Student: The target is an ArsR family transcriptional regulator from Bacillales, and its helices mix greasy side chains with polar and charged ones. How can a 64-residue minibinder cover the grease without burying polar groups unpartnered?

Target sequence: MALTTEQIAAISKALSDPIRLRILDLIQAGYDQLSSSPPVTCCTGGVCVCDIQDALGMAQSKVSYHLRELKNAGLVNETKVGKWNFYMINYFTLKMFQEELQHRYNGGAENDATKLGDSESNRAGSA

Starting binder: SEESEEDAEEAAELFRRLYELIEALNALDNNGDGDDDGEIQELRQQIIQIVQLILRLILRSPQS

The two are predicted to dock like this:
């Protein structure tokens, strides 16, 4: 149920690019972000690459590169509908990331943080 | 839009800081160099501050 430190670092690195964060924001908001109010009726499972391109004013290859980076980090899932590739947030990964950050670092009960916050960590370094 | 871009840049910077702090913490843990407890605790405090901002800024999905 827990992410490793390496996985947390990998997800953090994937999210450390403003283009990728804007892409995630667009996918999360869905077609509400792409029009001022009404949803686009054709896309119930995600946001397609072309709409991300239009919203960001970016070439397809650049958007696709960033989507691959997000997919490799497990942050988005791809679904093909006809000739269109749609991307949706992988909420399982985000939930795990959020919970792990809260558990380890946001003042919650951290197994490792409790050990490191106590004097016992000094003793462990000697062994 | 310019507002959206600025928000994304701020959030990306927070994730970059988090990444760097986690890497630094991991390096200290792996070293086992004895007297680094204070340094580890300082890194954890910095991570805590960054995480609070990140959870507010980035993981603001439709939290219905």
């Amino acid at each position: 149920m827990a992410l490793t430190t390496e996985q947390i670092a990998a997800i953090s690195k994937a999210l450390s690019d403003p283009i990728r964060l804007r892409i995630l924001d667009l996918i999360q908001a869905g077609y509400d972000q792409l029009s001022s109010s009404p949803p686009v009726t054709c896309c119930t499972g995600g946001v397609c690459v072309c709409d991300i391109q239009d919203a960001l004013g970016m070439a397809q290859s650049k958007v696709s590169y960033h989507l691959r980076e997000l997919k490799n980090a497990g942050l988005v899932n791809e679904t093909k509908v006809g000739k269109w590739n749609f991307y949706m947030i992988n909420y399982f990964t985000l939930k795990m990331f959020q919970e792990e950050l809260q558990h380890r670092y946001n003042g919650g009960a951290e197994n490792d943080a409790t050990k490191l916050g106590d004097s016992e960590s000094n003793r462990a370094g000697s062994a | 839009s310019e507002e959206s871009e600025e928000d994304a840049e701020e959030a990306a910077e927070l994730f970059r800081r988090l990444y760097e702090l986690i890497e630094a913490l991991n390096a200290l843990d792996n070293n086992g160099d004895g007297d680094d407890d204070g340094e580890i605790q300082e890194l954890r405090q910095q991570i805590i501050q960054i995480v609070q901002l990140i959870l507010r800024l980035i993981l603001r999905s439709p939290q219905s």

Tutor: It starts with two helices. The first runs along target residues from Thr5 to Arg22 and reaches Phe97 and Leu101; the second lies against target Gln98 to Asn106. All structures and binding changes here are computed by a model, not measured.

Student: The first trial mutates the binder with Ala12→Thr and Gln52→Thr. Ala12 rests against target Ser16, Asp17 and Pro18; Gln52 grazes target Asn106. Is that a predicted gain or loss?

Tutor: Seemingly a large loss, with no reliable binding arrangement. Branched threonine may crowd alanine's spot, though either mutation could be responsible.

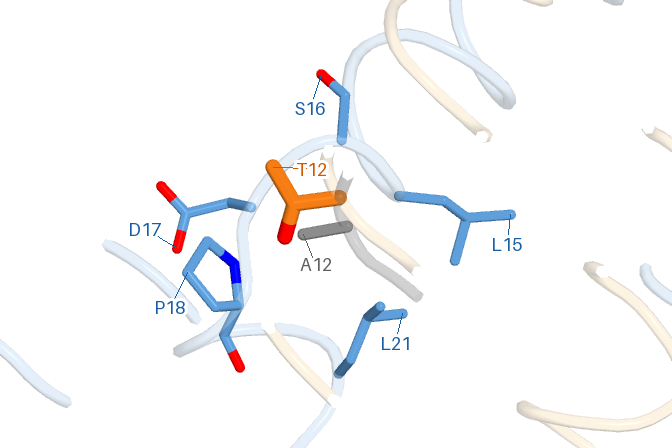
Ala12→Thr by target Ser16, Asp17 and Pro18, with the old side chain gray, the new one orange and target residues blue. Throughout, dashed lines are the polar contacts of just the one model drawn; only those that persist from model to model count as bonds in the text.

Student: Would Phe15→Trp with Gln52→Tyr be expected to raise or lower binding? Phe15 sits against target Leu15, Ser16 and Phe97.

Tutor: Lower it, most likely. Tryptophan keeps those neighbors and adds target Leu21, tyrosine finds no lasting partner, and the binder shifts. The larger ring may fit only by displacing the helix.

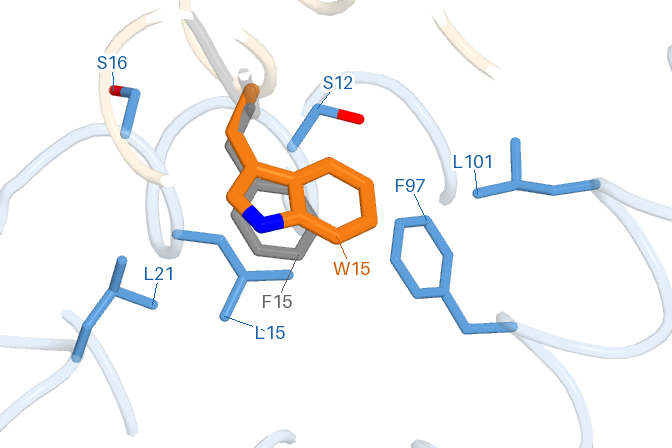
Phe15→Trp among target Leu15, Ser16, Leu21 and Phe97.

Student: Does Ala12→Leu with Asp37→Ile lose or gain affinity? Ala12 faces target Ser16 to Pro18, while Asp37 has no regular partner.

Tutor: It loses heavily in the prediction, leaving no trustworthy placement. Leucine plausibly needs more room than position 12 offers.

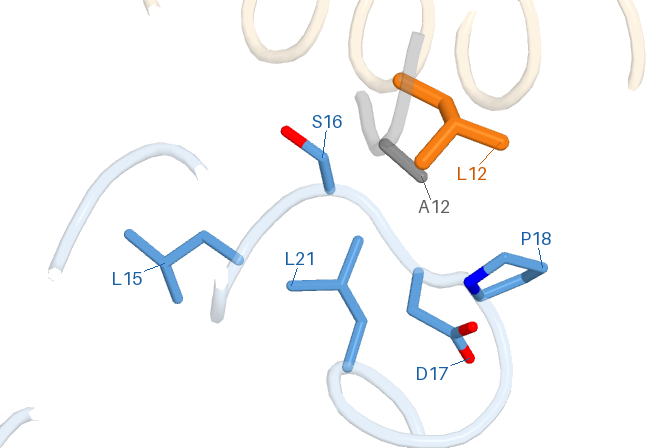
Ala12→Leu beside target Ser16, Asp17 and Pro18.

Student: Is Ala12→Asp, at that same spot, with Arg44→Lys a gain or a loss? Arg44 brushes target Arg104 and Tyr105.

Tutor: The model gives a large loss and cannot place the binder convincingly. Aspartate would bring both bulk and negative charge beside target Asp17. Size is the simplest explanation covering threonine and leucine too.

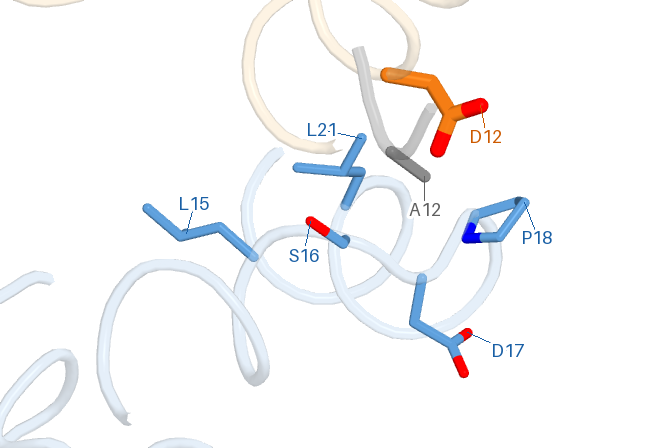
Ala12→Asp near target Ser16, Asp17 and Pro18.

Student: Would Ser4→Tyr with Phe15→Arg raise or lower binding? Ser4 skims target Asp25; Phe15 meets target Leu15, Ser16 and Phe97.

Tutor: Lower it sharply, most likely; no dependable complex is predicted. Burying a charge among greasy neighbors is costly, so I suspect the arginine.

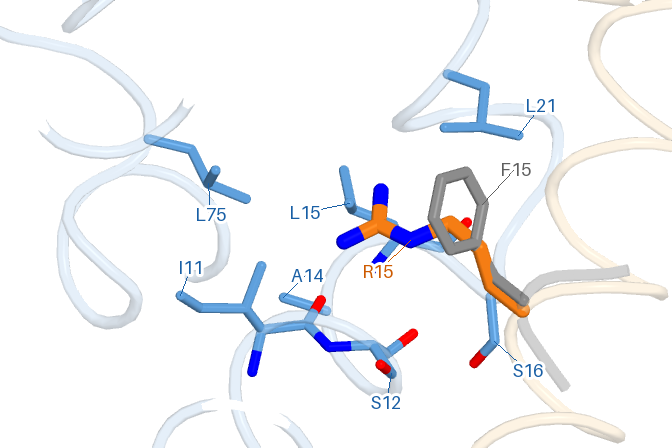
Phe15→Arg, overlaid on the earlier design's pose, near target Leu15, Ser16 and Leu21.

Student: Does Ile48→Met with Leu55→His lose or gain affinity? Ile48 leans on target Tyr105, and Leu55 on target Gln98, Gln102 and Asn106.

Tutor: Neither, by prediction. Methionine keeps Tyr105, the binder shifts, and histidine meets target Asn111 and Asp112 instead. Binder Arg44 settles against Tyr105 as well. New contacts may simply offset old ones.

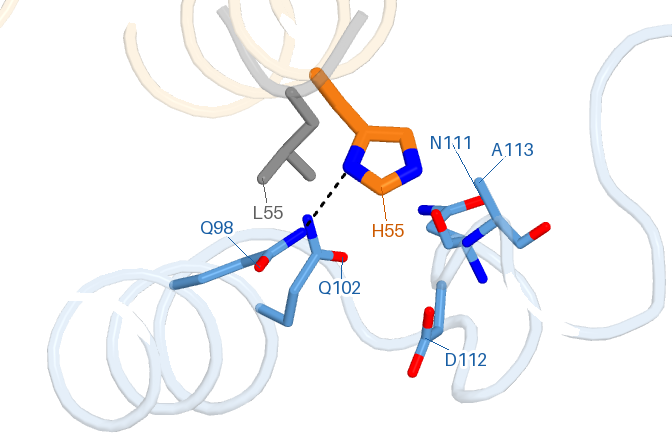
Leu55→His, with the old binder overlaid on the new pose, near target Gln98, Gln102, Asn111 and Asp112.

Student: Is Arg44→Trp with Ile47→Tyr a gain or a loss? Arg44 lightly touches target Arg104 and Tyr105, and Ile47 presses on Tyr105.

Tutor: Seemingly a large loss, with no credible modelled arrangement. Two bulky rings may overcrowd the space around Tyr105.

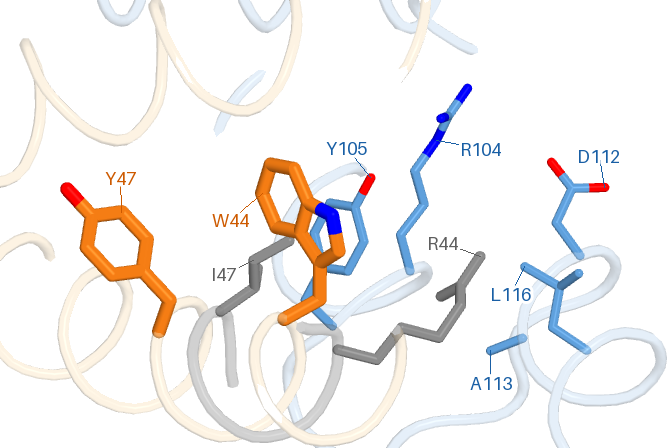
Arg44→Trp and Ile47→Tyr, overlaid on the earlier design's pose, by target Arg104 and Tyr105.

Student: Would Glu3→Ile with Leu55→Phe raise or lower binding? Glu3 has no steady partner; Leu55 lies on target Gln98, Gln102 and Asn106.

Tutor: Raise it, the model suggests, so this becomes the running best. The binder shifts, and Ile3 lies against target Arg22 and Asp25, with a backbone hydrogen bond to Asp25. Phe55 keeps leucine's neighbors and adds target Leu101. Both more nonpolar coverage and removing a negative charge near Asp25 could help.

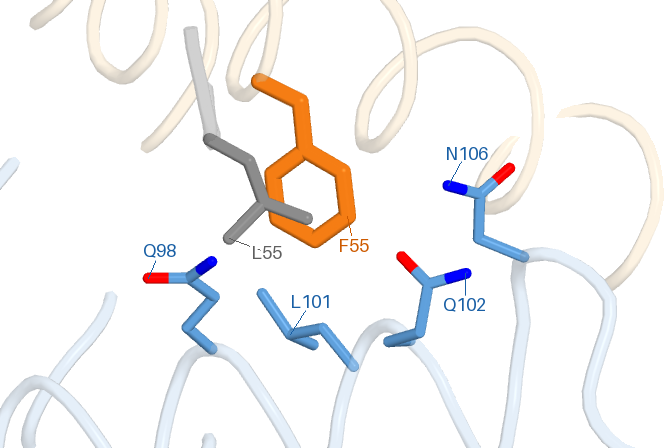
Leu55→Phe among target Gln98, Leu101, Gln102 and Asn106.

Student: Against that new running best, does Ala8→Leu with Asn26→Arg lose or gain affinity? Ala8 touches target Pro18 and Arg22, and Asn26 touches target Thr5.

Tutor: Neither gain nor loss is predicted. Leu8 swaps Pro18 for target Leu21, and Arg26 adds target Glu6. However, binder Ile3 loses its Arg22 contact and its hydrogen bond, perhaps cancelling any benefit.

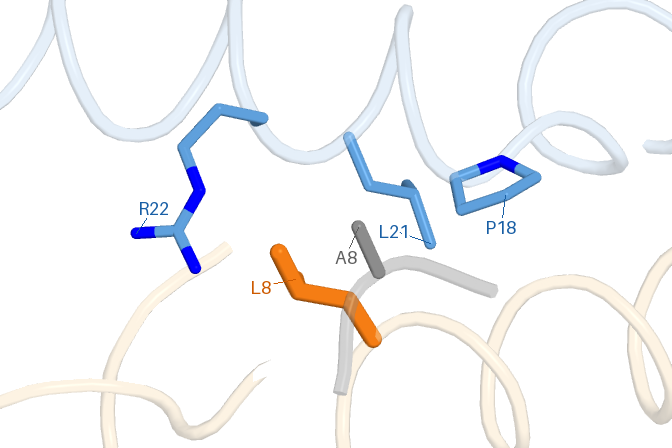
Ala8→Leu by target Pro18, Leu21 and Arg22.

Student: Is Glu2→Leu with Ala11→Leu a gain or a loss? Glu2 only grazes target Asp25, and Ala11 target Leu21.

Tutor: A predicted gain, and both mutations are carried forward. Each leucine now rests properly on that neighbor, and binder Ile22 picks up target Ala9. Leu11 probably fills a greasy gap, while Leu2 removes another acid near Asp25. Their shares cannot be separated.

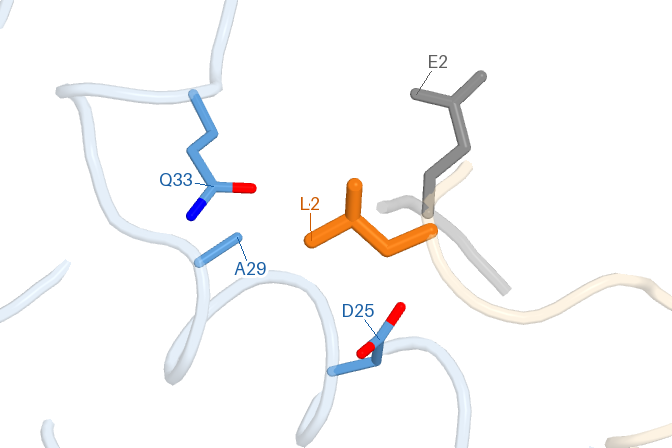
Glu2→Leu near target Asp25, Ala29 and Gln33.

Student: Would Ile48→Thr with Gln52→Asn raise or lower binding? Ile48 rests on target Tyr105; Gln52 now skims target Gly107.

Tutor: Neither; predicted binding hardly moves. Thr48 hydrogen-bonds to the backbone of Tyr105, and Asn52 sits against Gly107. A polar bond apparently can stand in for nonpolar contact here.

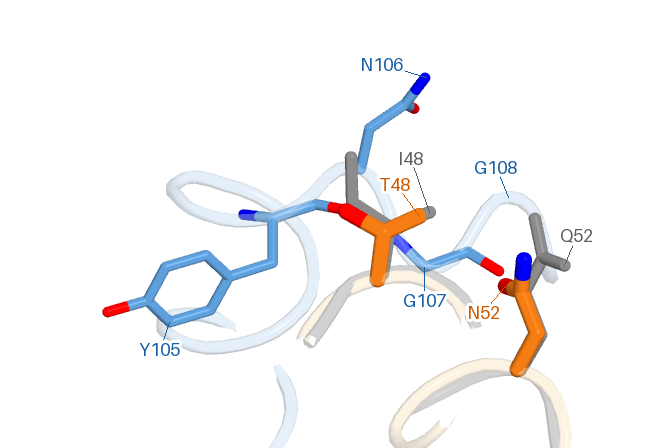
Ile48→Thr and Gln52→Asn along target Tyr105, Asn106 and Gly107.

Student: Does Ala8→Leu with Gln41→Arg lose or gain affinity? Ala8 still meets target Pro18 and Arg22; Gln41 has no lasting contact.

Tutor: Neither, in the model. Arg41 finds no partner, Leu8 again trades Pro18 for target Leu21, and binder Ile3 again loses Arg22. Positions 3 and 8 may compete for space.

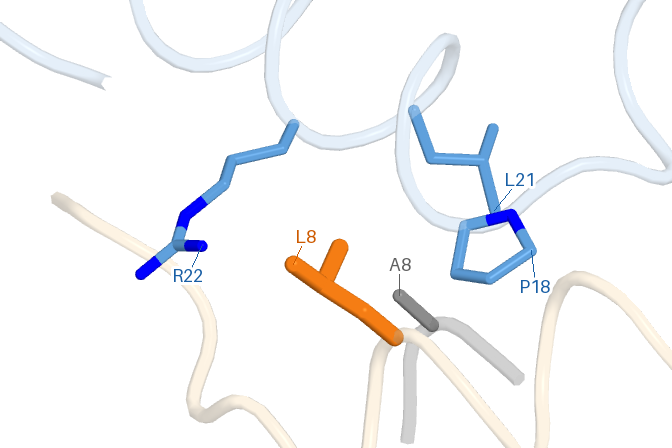
Ala8→Leu beside target Pro18, Leu21 and Arg22.

Student: Is Ala8→Phe with Ala12→Thr a gain or a loss? These alanines flank target Pro18.

Tutor: Seemingly a large predicted loss. Phe8 reaches target Leu21, Arg22 and Asp25, and Thr12 keeps alanine's neighbors. But binder Leu2 loses Asp25, Ile3 loses Arg22, and Glu9 loses Pro18. The combined bulk may pry this end of the binder away.

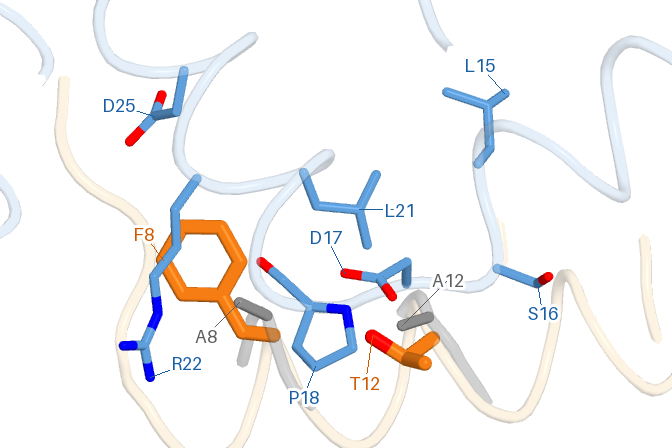
Ala12→Thr and Ala8→Phe along target Ser16, Pro18, Leu21, Arg22 and Asp25.

Student: Would Leu11→Phe with Gln52→Leu raise or lower binding? Leu11 sits on target Leu21, and Gln52 brushes target Gly107.

Tutor: Lower it, by prediction. Phe11 makes only glancing contact with Leu21, as does Leu52 with target Asn106. A flat, rigid ring may fit less snugly than leucine.

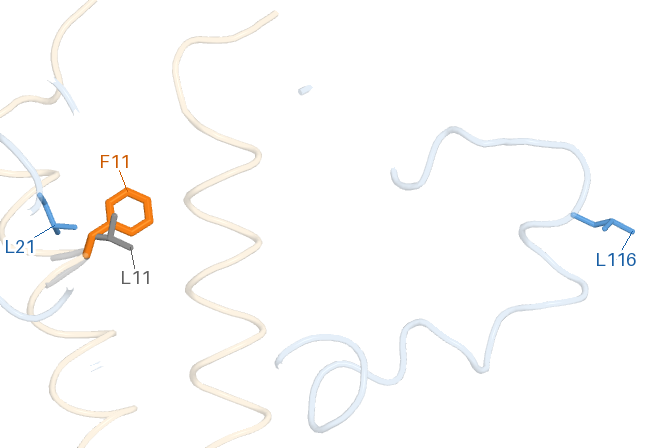
Leu11→Phe near target Leu21 and Leu116.

Student: Does Phe15→Gln with Arg44→Phe lose or gain affinity? Phe15 meets target Leu15, Ser16 and Phe97. Arg44 now lies on target Tyr105 and hydrogen-bonds to the backbone of target Arg104.

Tutor: It loses a great deal of predicted affinity, and no convincing complex emerges. Glutamine gives up a nonpolar ring, and phenylalanine cannot make arginine's side-chain hydrogen bonds. Either could matter.

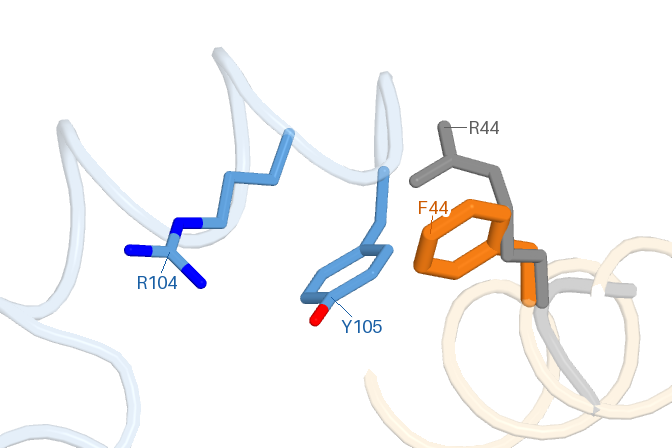
Arg44→Phe, overlaid on the earlier design's pose, by target Arg104 and Tyr105.

Student: Is Leu11→Phe with Ile47→Leu a gain or a loss? Leu11 covers target Leu21, and Ile47 touches target Tyr105.

Tutor: Seemingly a loss in the model. Leu47 keeps Tyr105 and binder Val51 gains target Asn106, but binder Arg44 loses Tyr105. Phe11 again only skims Leu21, which strengthens the suspicion that it fits poorly.

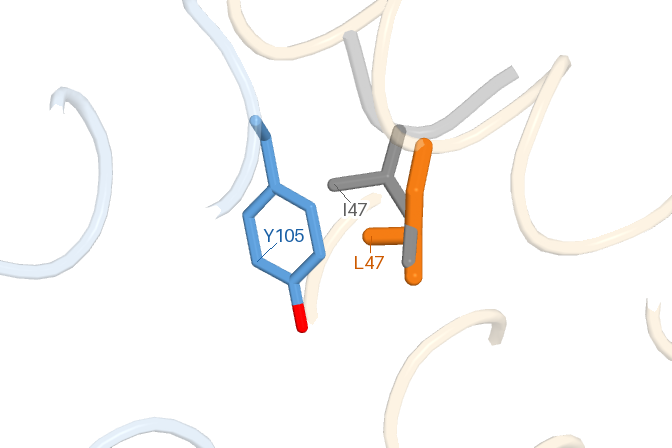
Ile47→Leu against target Tyr105.

Student: Would Arg16→Lys with Leu59→Val raise or lower binding? Arg16 just reaches target Ser16, and Leu59 target Asp112.

Tutor: Neither; binding is expected to stay about level. Lysine keeps the faint contact, and valine has no regular partner. Both positions seem peripheral.

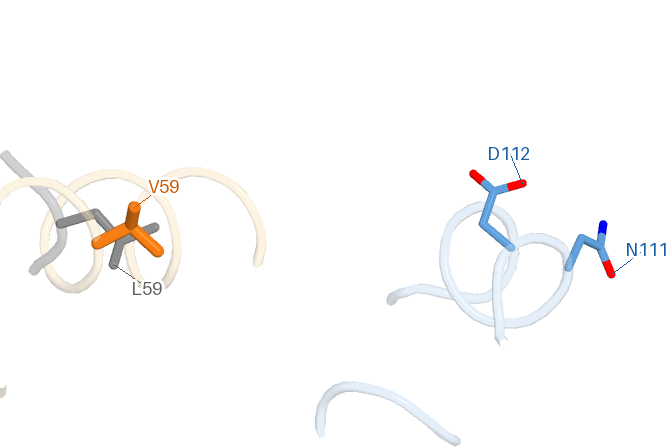
Leu59→Val near target Asn111 and Asp112.

Student: Does Gln49→Arg with Pro62→Ala lose or gain affinity? Neither original residue consistently touches the target.

Tutor: It gains predicted affinity and becomes the running best. Neither new residue has a steady target partner, so the contacts don't explain it. Alanine suits a helix better than proline and might steady the second helix's end, but that is conjecture.

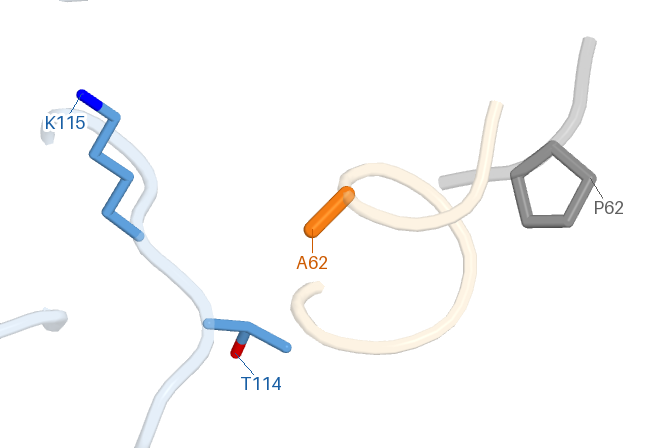
Pro62→Ala, with the old binder overlaid on the new pose, near target Thr114 and Lys115.

Student: Which design is best overall?

Tutor: That last one, which carries Glu2→Leu, Glu3→Ile, Ala11→Leu, Gln49→Arg, Leu55→Phe and Pro62→Ala. It is predicted to bind far better than the start, with a confidently modelled interface.

Final binder: SLISEEDAEELAELFRRLYELIEALNALDNNGDGDDDGEIQELRQQIIRIVQLIFRLILRSAQS

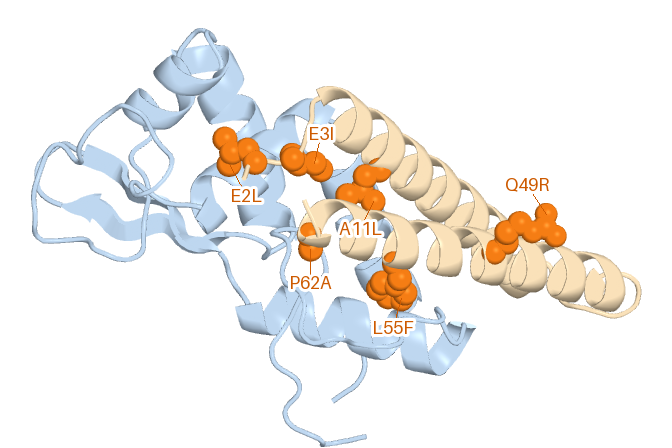
The whole final complex, with the target pale blue, the binder pale orange and side chains that differ from the start as orange spheres.

Student: So what does this target want from a binder?

Tutor: Mutations always came in pairs, so individual credit is inferred. On the binder's first helix, the predictions favor alanine at 12 against target Ser16 to Pro18, phenylalanine at 15 against target Leu15 and Phe97, and leucine at 11 on target Leu21. Binder Leu18, Tyr19 and Ile22 continue that face, though they are untested. At binder positions 2 and 3, nonpolar side chains are favored over acids near target Asp25.

On the second helix, the predictions favor keeping binder Ile47, Ile48 and Val51 around target Tyr105, although 48 also accepts methionine or threonine. They favor arginine at 44, bonded to the target's Arg104 backbone, and phenylalanine at 55, across target Gln98 and Gln102.

They disfavor anything larger than alanine at binder position 12, polar or bigger replacements at 15, phenylalanine at 11, and bulky rings at 44 and 47. Enlarging position 8 brings no predicted benefit, apparently because its new contacts come at its neighbors' expense.